The surface covered by the binder is a mostly helical patch on the ribonuclease P protein component from Chlamydiifrater, with a mix of hydrophobic, polar and charged side chains. The binder is a 113-residue nanobody. All structures and outcomes described here come from computation, and none has been measured in the laboratory.

Target sequence: MSSFSLPKKFRILKRKQFLYTQRQGTCFRGRQALFYVTLSKKSSARLGITVSKKFGKAVARNSFKRKVREAFRHSRPSLPSCSIVVMPQSSSVMPSVQSLFDDFLNCIPKIKQMNLDSCSRNSTPDL

Starting nanobody: QVQLQESGGGLVQAGGSLRLSCAASGNTSGIYIMGWYRQAPGKEREFVAAISKSGSTGYADSVKGRFTISRDNAKNTVYLQMNSLKPEDTAVYYCASFNPDYWGQGTQVTVSS

This is the structural model for those sequences.
Amino acid sequence: MSSFSLPKKFRILKRKQFLYTQRQGTCFRGRQALFYVTLSKKSSARLGITVSKKFGKAVARNSFKRKVREAFRHSRPSLPSCSIVVMPQSSSVMPSVQSLFDDFLNCIPKIKQMNLDSCSRNSTPDL
Amino acid sequence: QVQLQESGGGLVQAGGSLRLSCAASGNTSGIYIMGWYRQAPGKEREFVAAISKSGSTGYADSVKGRFTISRDNAKNTVYLQMNSLKPEDTAVYYCASFNPDYWGQGTQVTVSS
Repeated sequence: MSSFSLPKKFRILKRKQFLYTQRQGTCFRGRQALFYVTLSKKSSARLGITVSKKFGKAVARNSFKRKVREAFRHSRPSLPSCSIVVMPQSSSVMPSVQSLFDDFLNCIPKIKQMNLDSCSRNSTPDL
Repeated sequence: QVQLQESGGGLVQAGGSLRLSCAASGNTSGIYIMGWYRQAPGKEREFVAAISKSGSTGYADSVKGRFTISRDNAKNTVYLQMNSLKPEDTAVYYCASFNPDYWGQGTQVTVSS
């Protein structure tokens, strides 16, 4: 019950912001998930989840969403203000809550680097 | 069943330091994430820091740069090094584990001006 109940203030509510983040966000690769991130001036990190039908049936897709919400619930207080859209990295693999929690925490320095790059206006070297 | 026992709290002057410890005992093999929350009188309990078994860490903005969480997996013990303490840090500090959730009984930290 509680793992499905993420308060609205921590969710990406506007479809325009959701799609912008998914399409234009910086992509960070976790072990079993992809994280698309845009910087935000909101008071906290906000979550969106995209799971294609290729990932599986509704039960599997809902299970992925539940695990992501649980991991986000525990990591959110540590995250910078940003919009994050999460999706499966592989359509056949169900990630663990533990792996997703680590991925959220490992995004923190990467998101902070996005802030620094934006402030400096410098292009990063070709990687 | 898991028991969490905090220690290291006390009274300290502003600008000082304290180190909290949290020892986990019982069936601890399933505990992946441990952390610290705090509650000041009349306030809601708030997140302080968390660490995973693999060493990934997260911090509340109010404590970044001043507090450091660390972990000794062999001892099932988590530490919170608190530096540059402010009167605003005065609270009962609770150790917690996540998934499943367990809580300690808390240790008082009082920072005098």

Residues are numbered sequentially along each chain, not by an antibody scheme. Each variant is compared with the parent sequence, meaning the best design up to that point. The starting nanobody has no reliably predicted position on the target.

## N99R in CDR3

The first mutation replaces the binder's Asn99, which has no assignable contacts, with a long, positively charged arginine. The variant probably scores below the parent sequence. Its placement is just as uncertain, so the structure offers no explanation, and Asn99 stays.

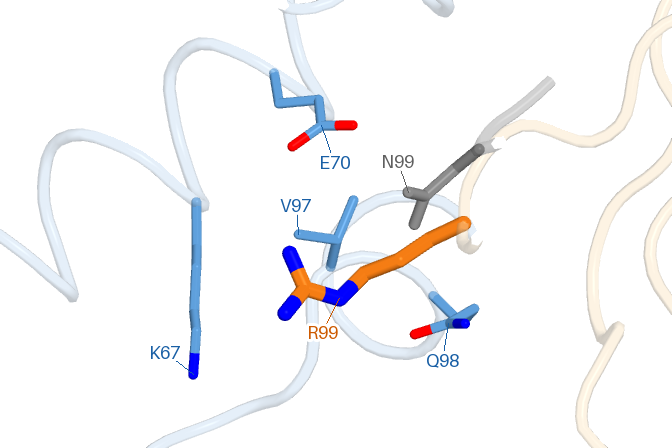
N99R is shown near target Lys67, Glu70, Val97 and Gln98, with the old side chain in gray, the new one in orange and target residues in blue. Here and below, any dashes link polar atoms that lie close in one sampled model; a bond that most other predictions lack is treated as absent in the text.

## Y32D in CDR1

Y32D trades the aromatic ring of the binder's Tyr32, also without defined partners, for a short acidic group. It comes out behind in the prediction. Neither design docks convincingly, which leaves the cause open. Tyrosine is retained.

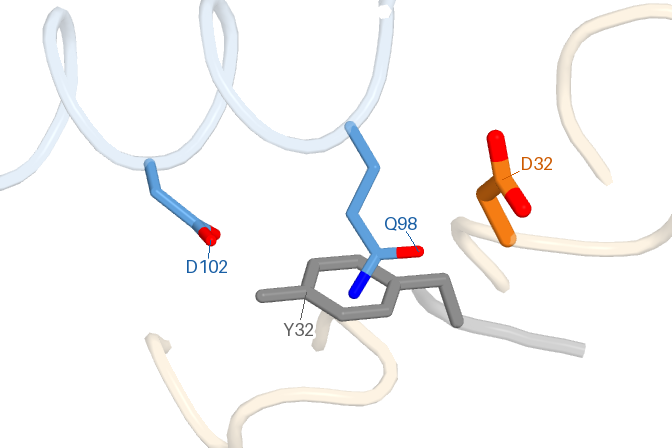
Y32D is shown with target Gln98 and Asp102.

## S56V in CDR2

The binder's Ser56, whose contacts are likewise unknown, becomes a branched, hydrophobic valine. This mutation is predicted to boost binding greatly. The nanobody now takes up a well-defined position, with Val56 resting against target Asp102 and Leu105. A somewhat larger side chain plausibly covers this helix surface better than serine. The variant becomes the parent sequence.

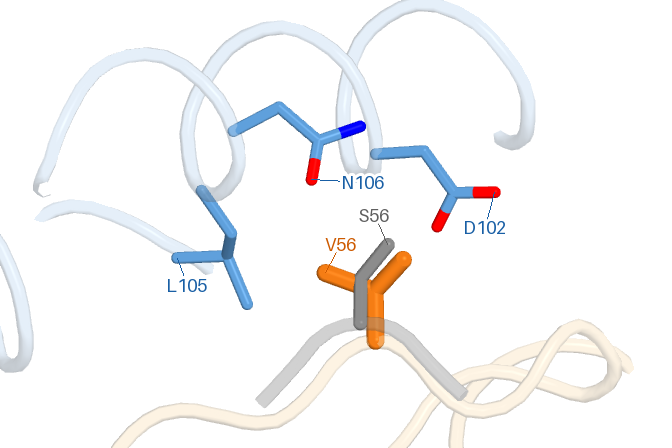
S56V is shown with target Asp102, Leu105 and Asn106.

## I33T in CDR1

The binder's Ile33 lies against the ring of target Phe101, and I33T makes it smaller and more polar. The variant scores far below the parent sequence and is dropped. It no longer docks reliably, suggesting that threonine offers the ring too little nonpolar surface.

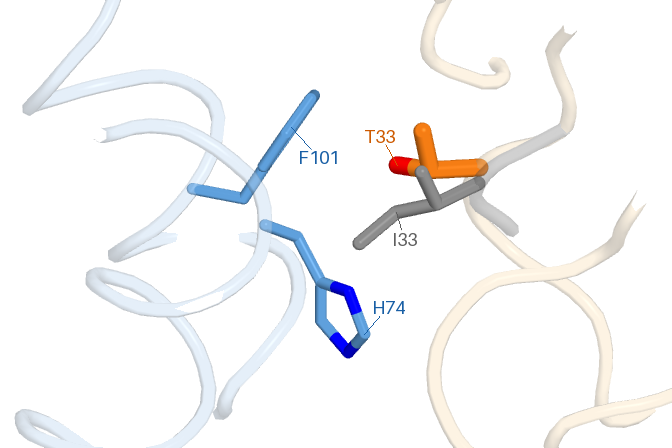
I33T, overlaid on the parent's pose, is shown with target His74 and Phe101.

## F98S in CDR3

F98S removes the binder's Phe98 ring, which contacts target His74, and leaves a small hydroxyl side chain. Predicted binding diminishes sharply, and the model cannot settle on a complex. Serine is probably too small to cover the histidine, so Phe98 remains.

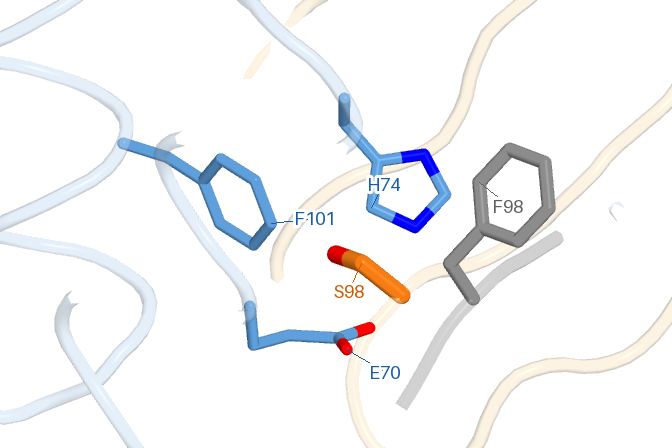
F98S is shown with target Glu70, His74 and Phe101.

## I33R in CDR1

Here arginine takes the place of the binder's Ile33, the neighbor of target Phe101. The result comes out far behind in the prediction, with no dependable binding geometry. A long, charged side chain seems poorly suited to this nonpolar contact, and the mutation is discarded.

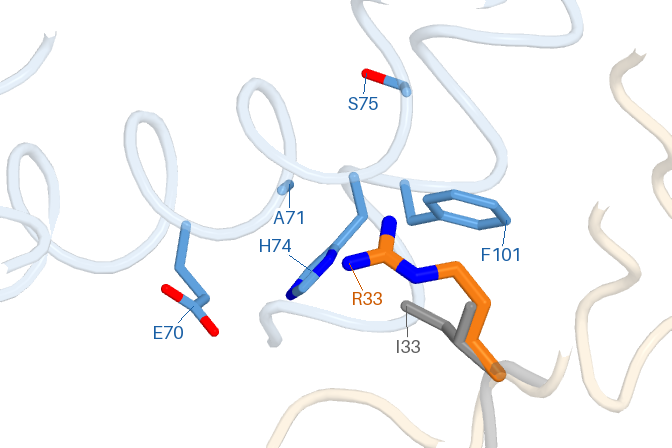
I33R, overlaid on the parent's pose, is shown with target Glu70, Ala71, His74, Ser75 and Phe101.

## D101R in CDR3

The binder's Asp101 forms a salt bridge with target Arg73 while sitting near the similarly charged target Glu70. D101R reverses its charge. This variant scores far below the parent sequence and loses its defined position. Giving up the salt bridge and bringing a positive charge toward Arg73 may outweigh any attraction to Glu70. Aspartate stays.

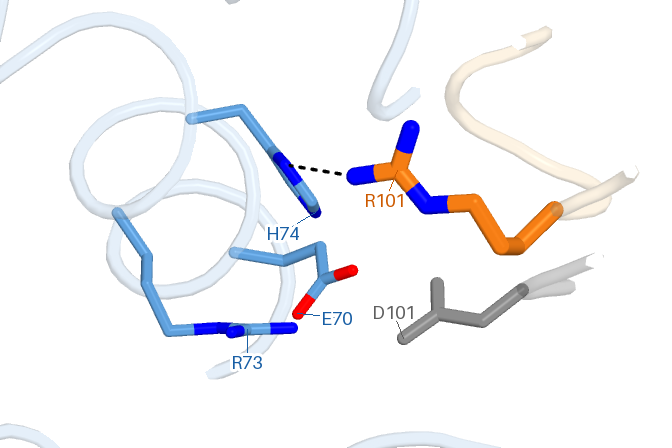
D101R is shown with target Glu70, Arg73 and His74.

## V56N in CDR2

V56N substitutes a polar amide for the binder's Val56, which leans on target Asp102 and Leu105. The two designs score about level. Asn56 keeps the Leu105 contact and hydrogen-bonds to Asp102, so this position appears to need modest bulk more than strict hydrophobicity. With no gain, the parent sequence keeps valine.

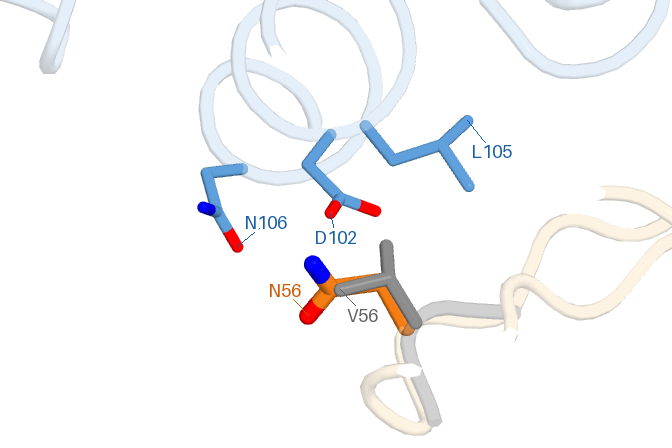
V56N is shown with target Asp102, Leu105 and Asn106.

## S52H in CDR2

The binder's Ser52 sits against target Phe101 and hydrogen-bonds to target Asp102. Replacing it with histidine is predicted to diminish binding severely. No trustworthy complex emerges, possibly because the ring cannot fit where serine does. The mutation is not kept.

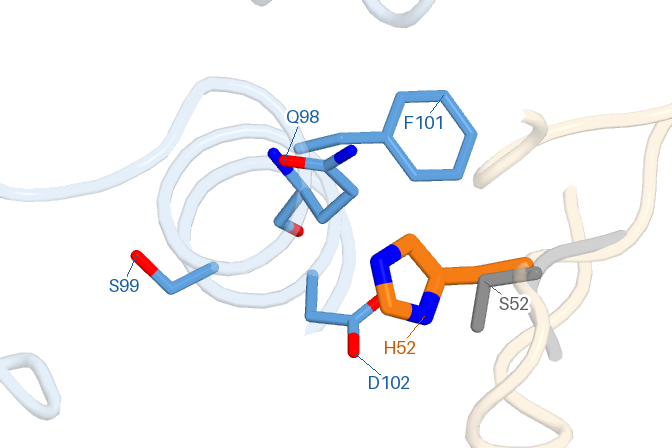
S52H, overlaid on the parent's pose, is shown with target Gln98, Ser99, Phe101 and Asp102.

## S52K in CDR2

S52K puts a flexible, positive lysine at the same binder position, beside target Phe101 and Asp102. This variant falls far behind in the prediction, and its placement becomes uncertain. Although lysine could in principle pair with the aspartate, both substitutions point to a tight space suited to a small hydrogen-bond donor. Ser52 stays.

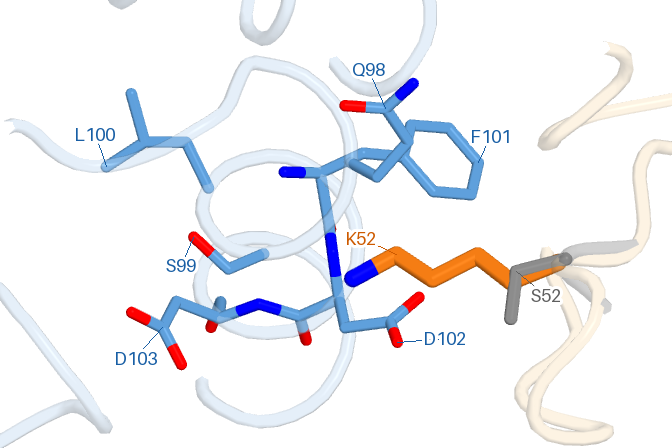
S52K, overlaid on the parent's pose, is shown with target Gln98, Ser99, Leu100, Phe101, Asp102 and Asp103.

## Y59T in CDR2

The binder's Tyr59, linked to target Ser78 by a backbone hydrogen bond, is shortened to threonine. Predicted binding is essentially unchanged. Thr59 only grazes Ser78, suggesting that neither the ring nor that bond contributes much. The parent sequence stands.

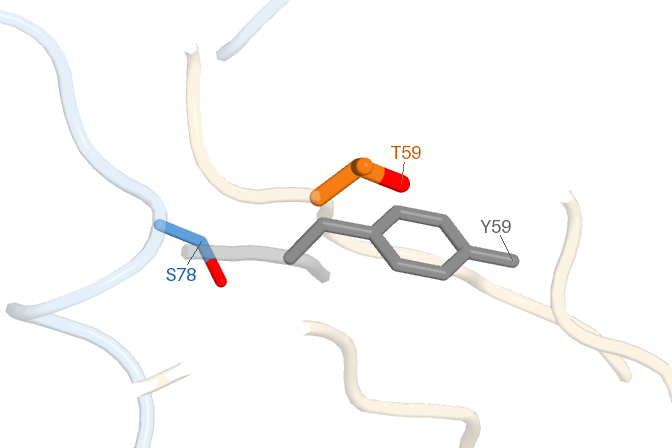
Y59T is shown with target Ser78.

## G58I in CDR2

G58I adds a branched side chain at the binder's Gly58, which makes only glancing contact with target Ser78 and Leu105. The variant scores far below the parent sequence and cannot be placed with confidence. Isoleucine may crowd the target or disfavor a backbone shape that glycine allows. Glycine is retained.

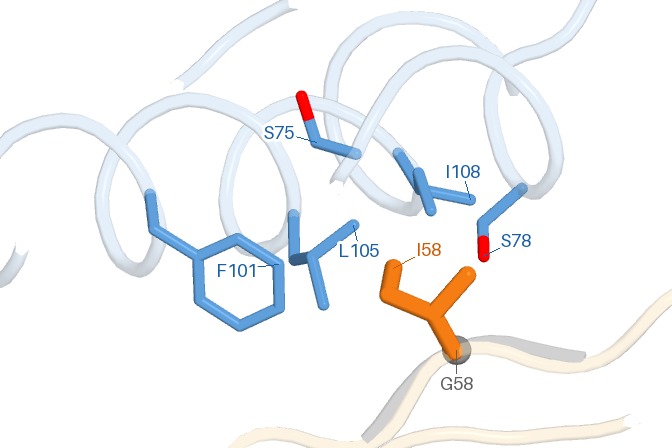
G58I, overlaid on the parent's pose, is shown with target Ser75, Ser78, Phe101, Leu105 and Ile108.

## S54R in CDR2

The binder's Ser54 hydrogen-bonds to target Asp102, and S54R replaces it with arginine. The variant comes out ahead in the prediction and becomes the parent sequence. Arg54 lies near target Arg31, an unfavorable charge pairing that does not explain the gain. Elsewhere, the binder's Ile33 acquires a contact with target His74. That shift may help, as may a positive charge near Asp102.

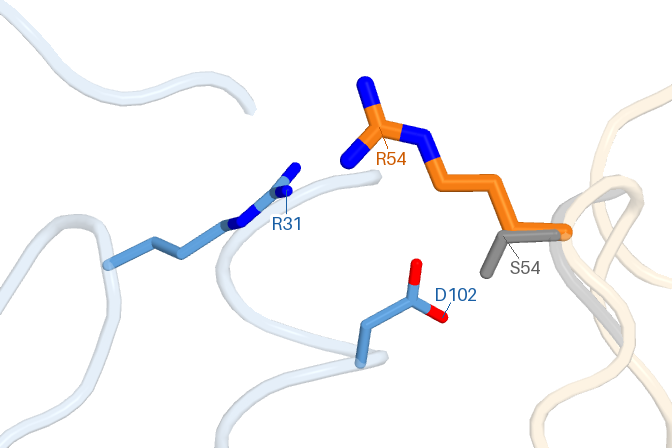
S54R is shown with target Arg31 and Asp102.

## A50H in CDR2

A50H introduces an imidazole ring at the binder's Ala50, which just brushes target Phe101. The mutation is predicted to boost binding and is carried forward. His50 hydrogen-bonds to target Ser78 and the backbone of target His74, and nestles against target Ser75, Ser78, Phe101 and Leu105. It apparently fills space that alanine leaves empty while satisfying nearby polar groups.

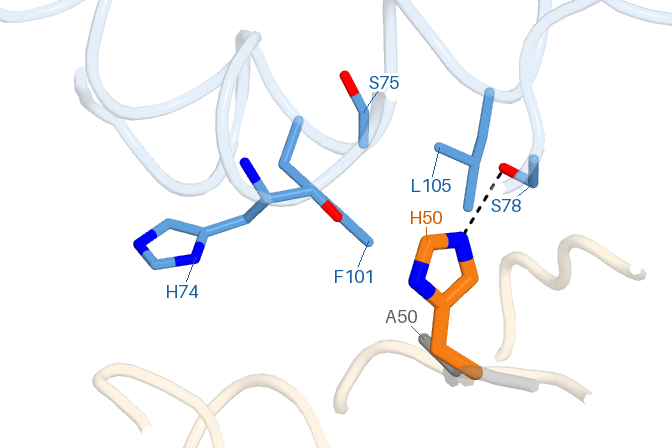
A50H is shown with target His74, Ser75, Ser78, Phe101 and Leu105.

## I33P in CDR1

The binder's Ile33, now touching both target His74 and Phe101, is changed to proline. This variant scores far below the parent sequence and is set aside. Pro33 still meets Phe101 but not His74, and the binder's adjacent Tyr32 loses its contacts with target Gln98 and Asp102, including the hydrogen bond to the latter. Proline's shorter reach and constrained backbone probably disturb the loop's fit.

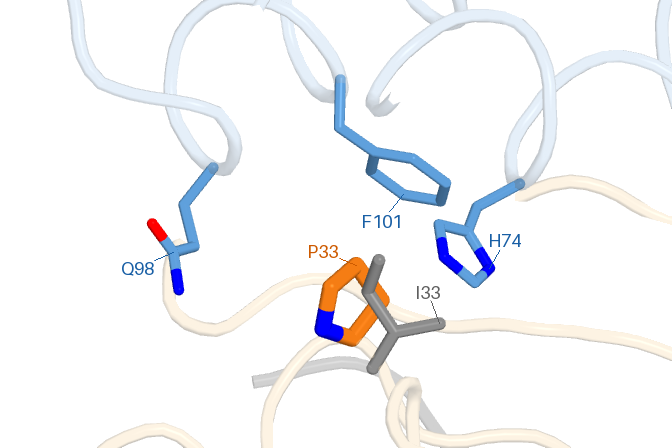
I33P is shown with target His74, Gln98 and Phe101.

## F98L in CDR3

F98L exchanges the binder's Phe98, still in contact with target His74, for aliphatic leucine. The variant comes out neither ahead nor behind in the prediction. Leu98 preserves the contact, which, alongside the serine result, suggests that hydrophobic bulk matters more than aromaticity. Phenylalanine is kept.

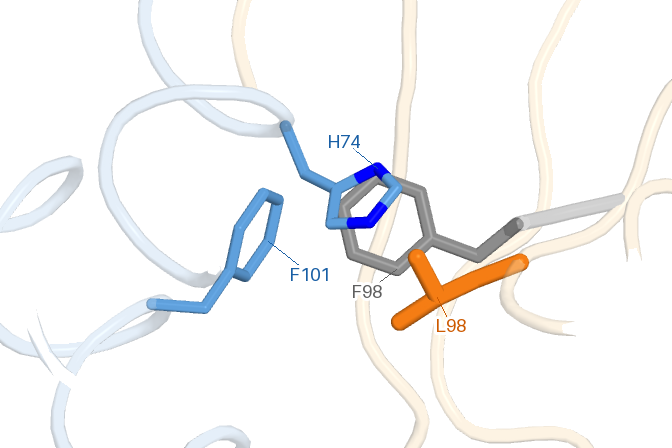
F98L is shown with target His74 and Phe101.

## The resulting design and what the target favors

The best design combines S56V, S54R and A50H. It scores far above the starting nanobody, and its interface is modelled with confidence.

Final nanobody: QVQLQESGGGLVQAGGSLRLSCAASGNTSGIYIMGWYRQAPGKEREFVAHISKRGVTGYADSVKGRFTISRDNAKNTVYLQMNSLKPEDTAVYYCASFNPDYWGQGTQVTVSS

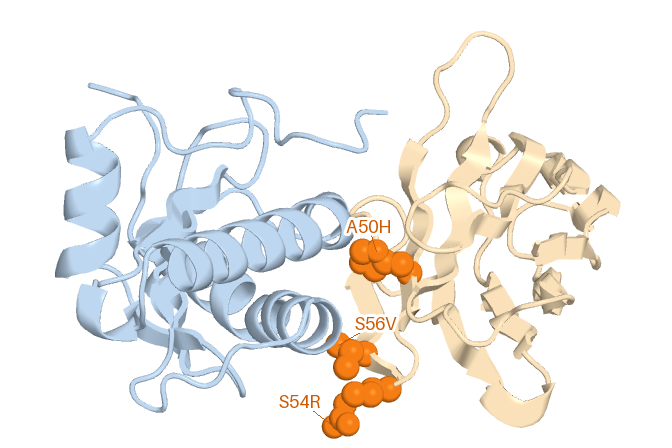
The whole final complex is shown with the target in pale blue, the binder in pale orange and the side chains that differ from the start as orange spheres.

The predictions favor a binder that covers target His74, Phe101 and Leu105 while supplying polar partners to target Ser78 and Asp102. On the binder, this means isoleucine at position 33, a large hydrophobe such as phenylalanine or leucine at 98, and a medium-sized residue such as valine or asparagine at 56. Histidine at 50 adds both packing and hydrogen bonds.

Target Asp102 accepts hydrogen bonds from the binder's Tyr32 and Ser52 and, in the final model, forms a salt bridge with the binder's Arg54. The binder's framework also contributes, with Phe47 against target Pro77 and Ser78, although no variant tests this contact. Binder position 59 tolerates threonine in place of tyrosine.

The predictions argue against bulky side chains at binder positions 52 and 58, against threonine, arginine or proline at 33, and against shrinking position 98 to serine. They also disfavor reversing the charge of the binder's Asp101 near target Arg73.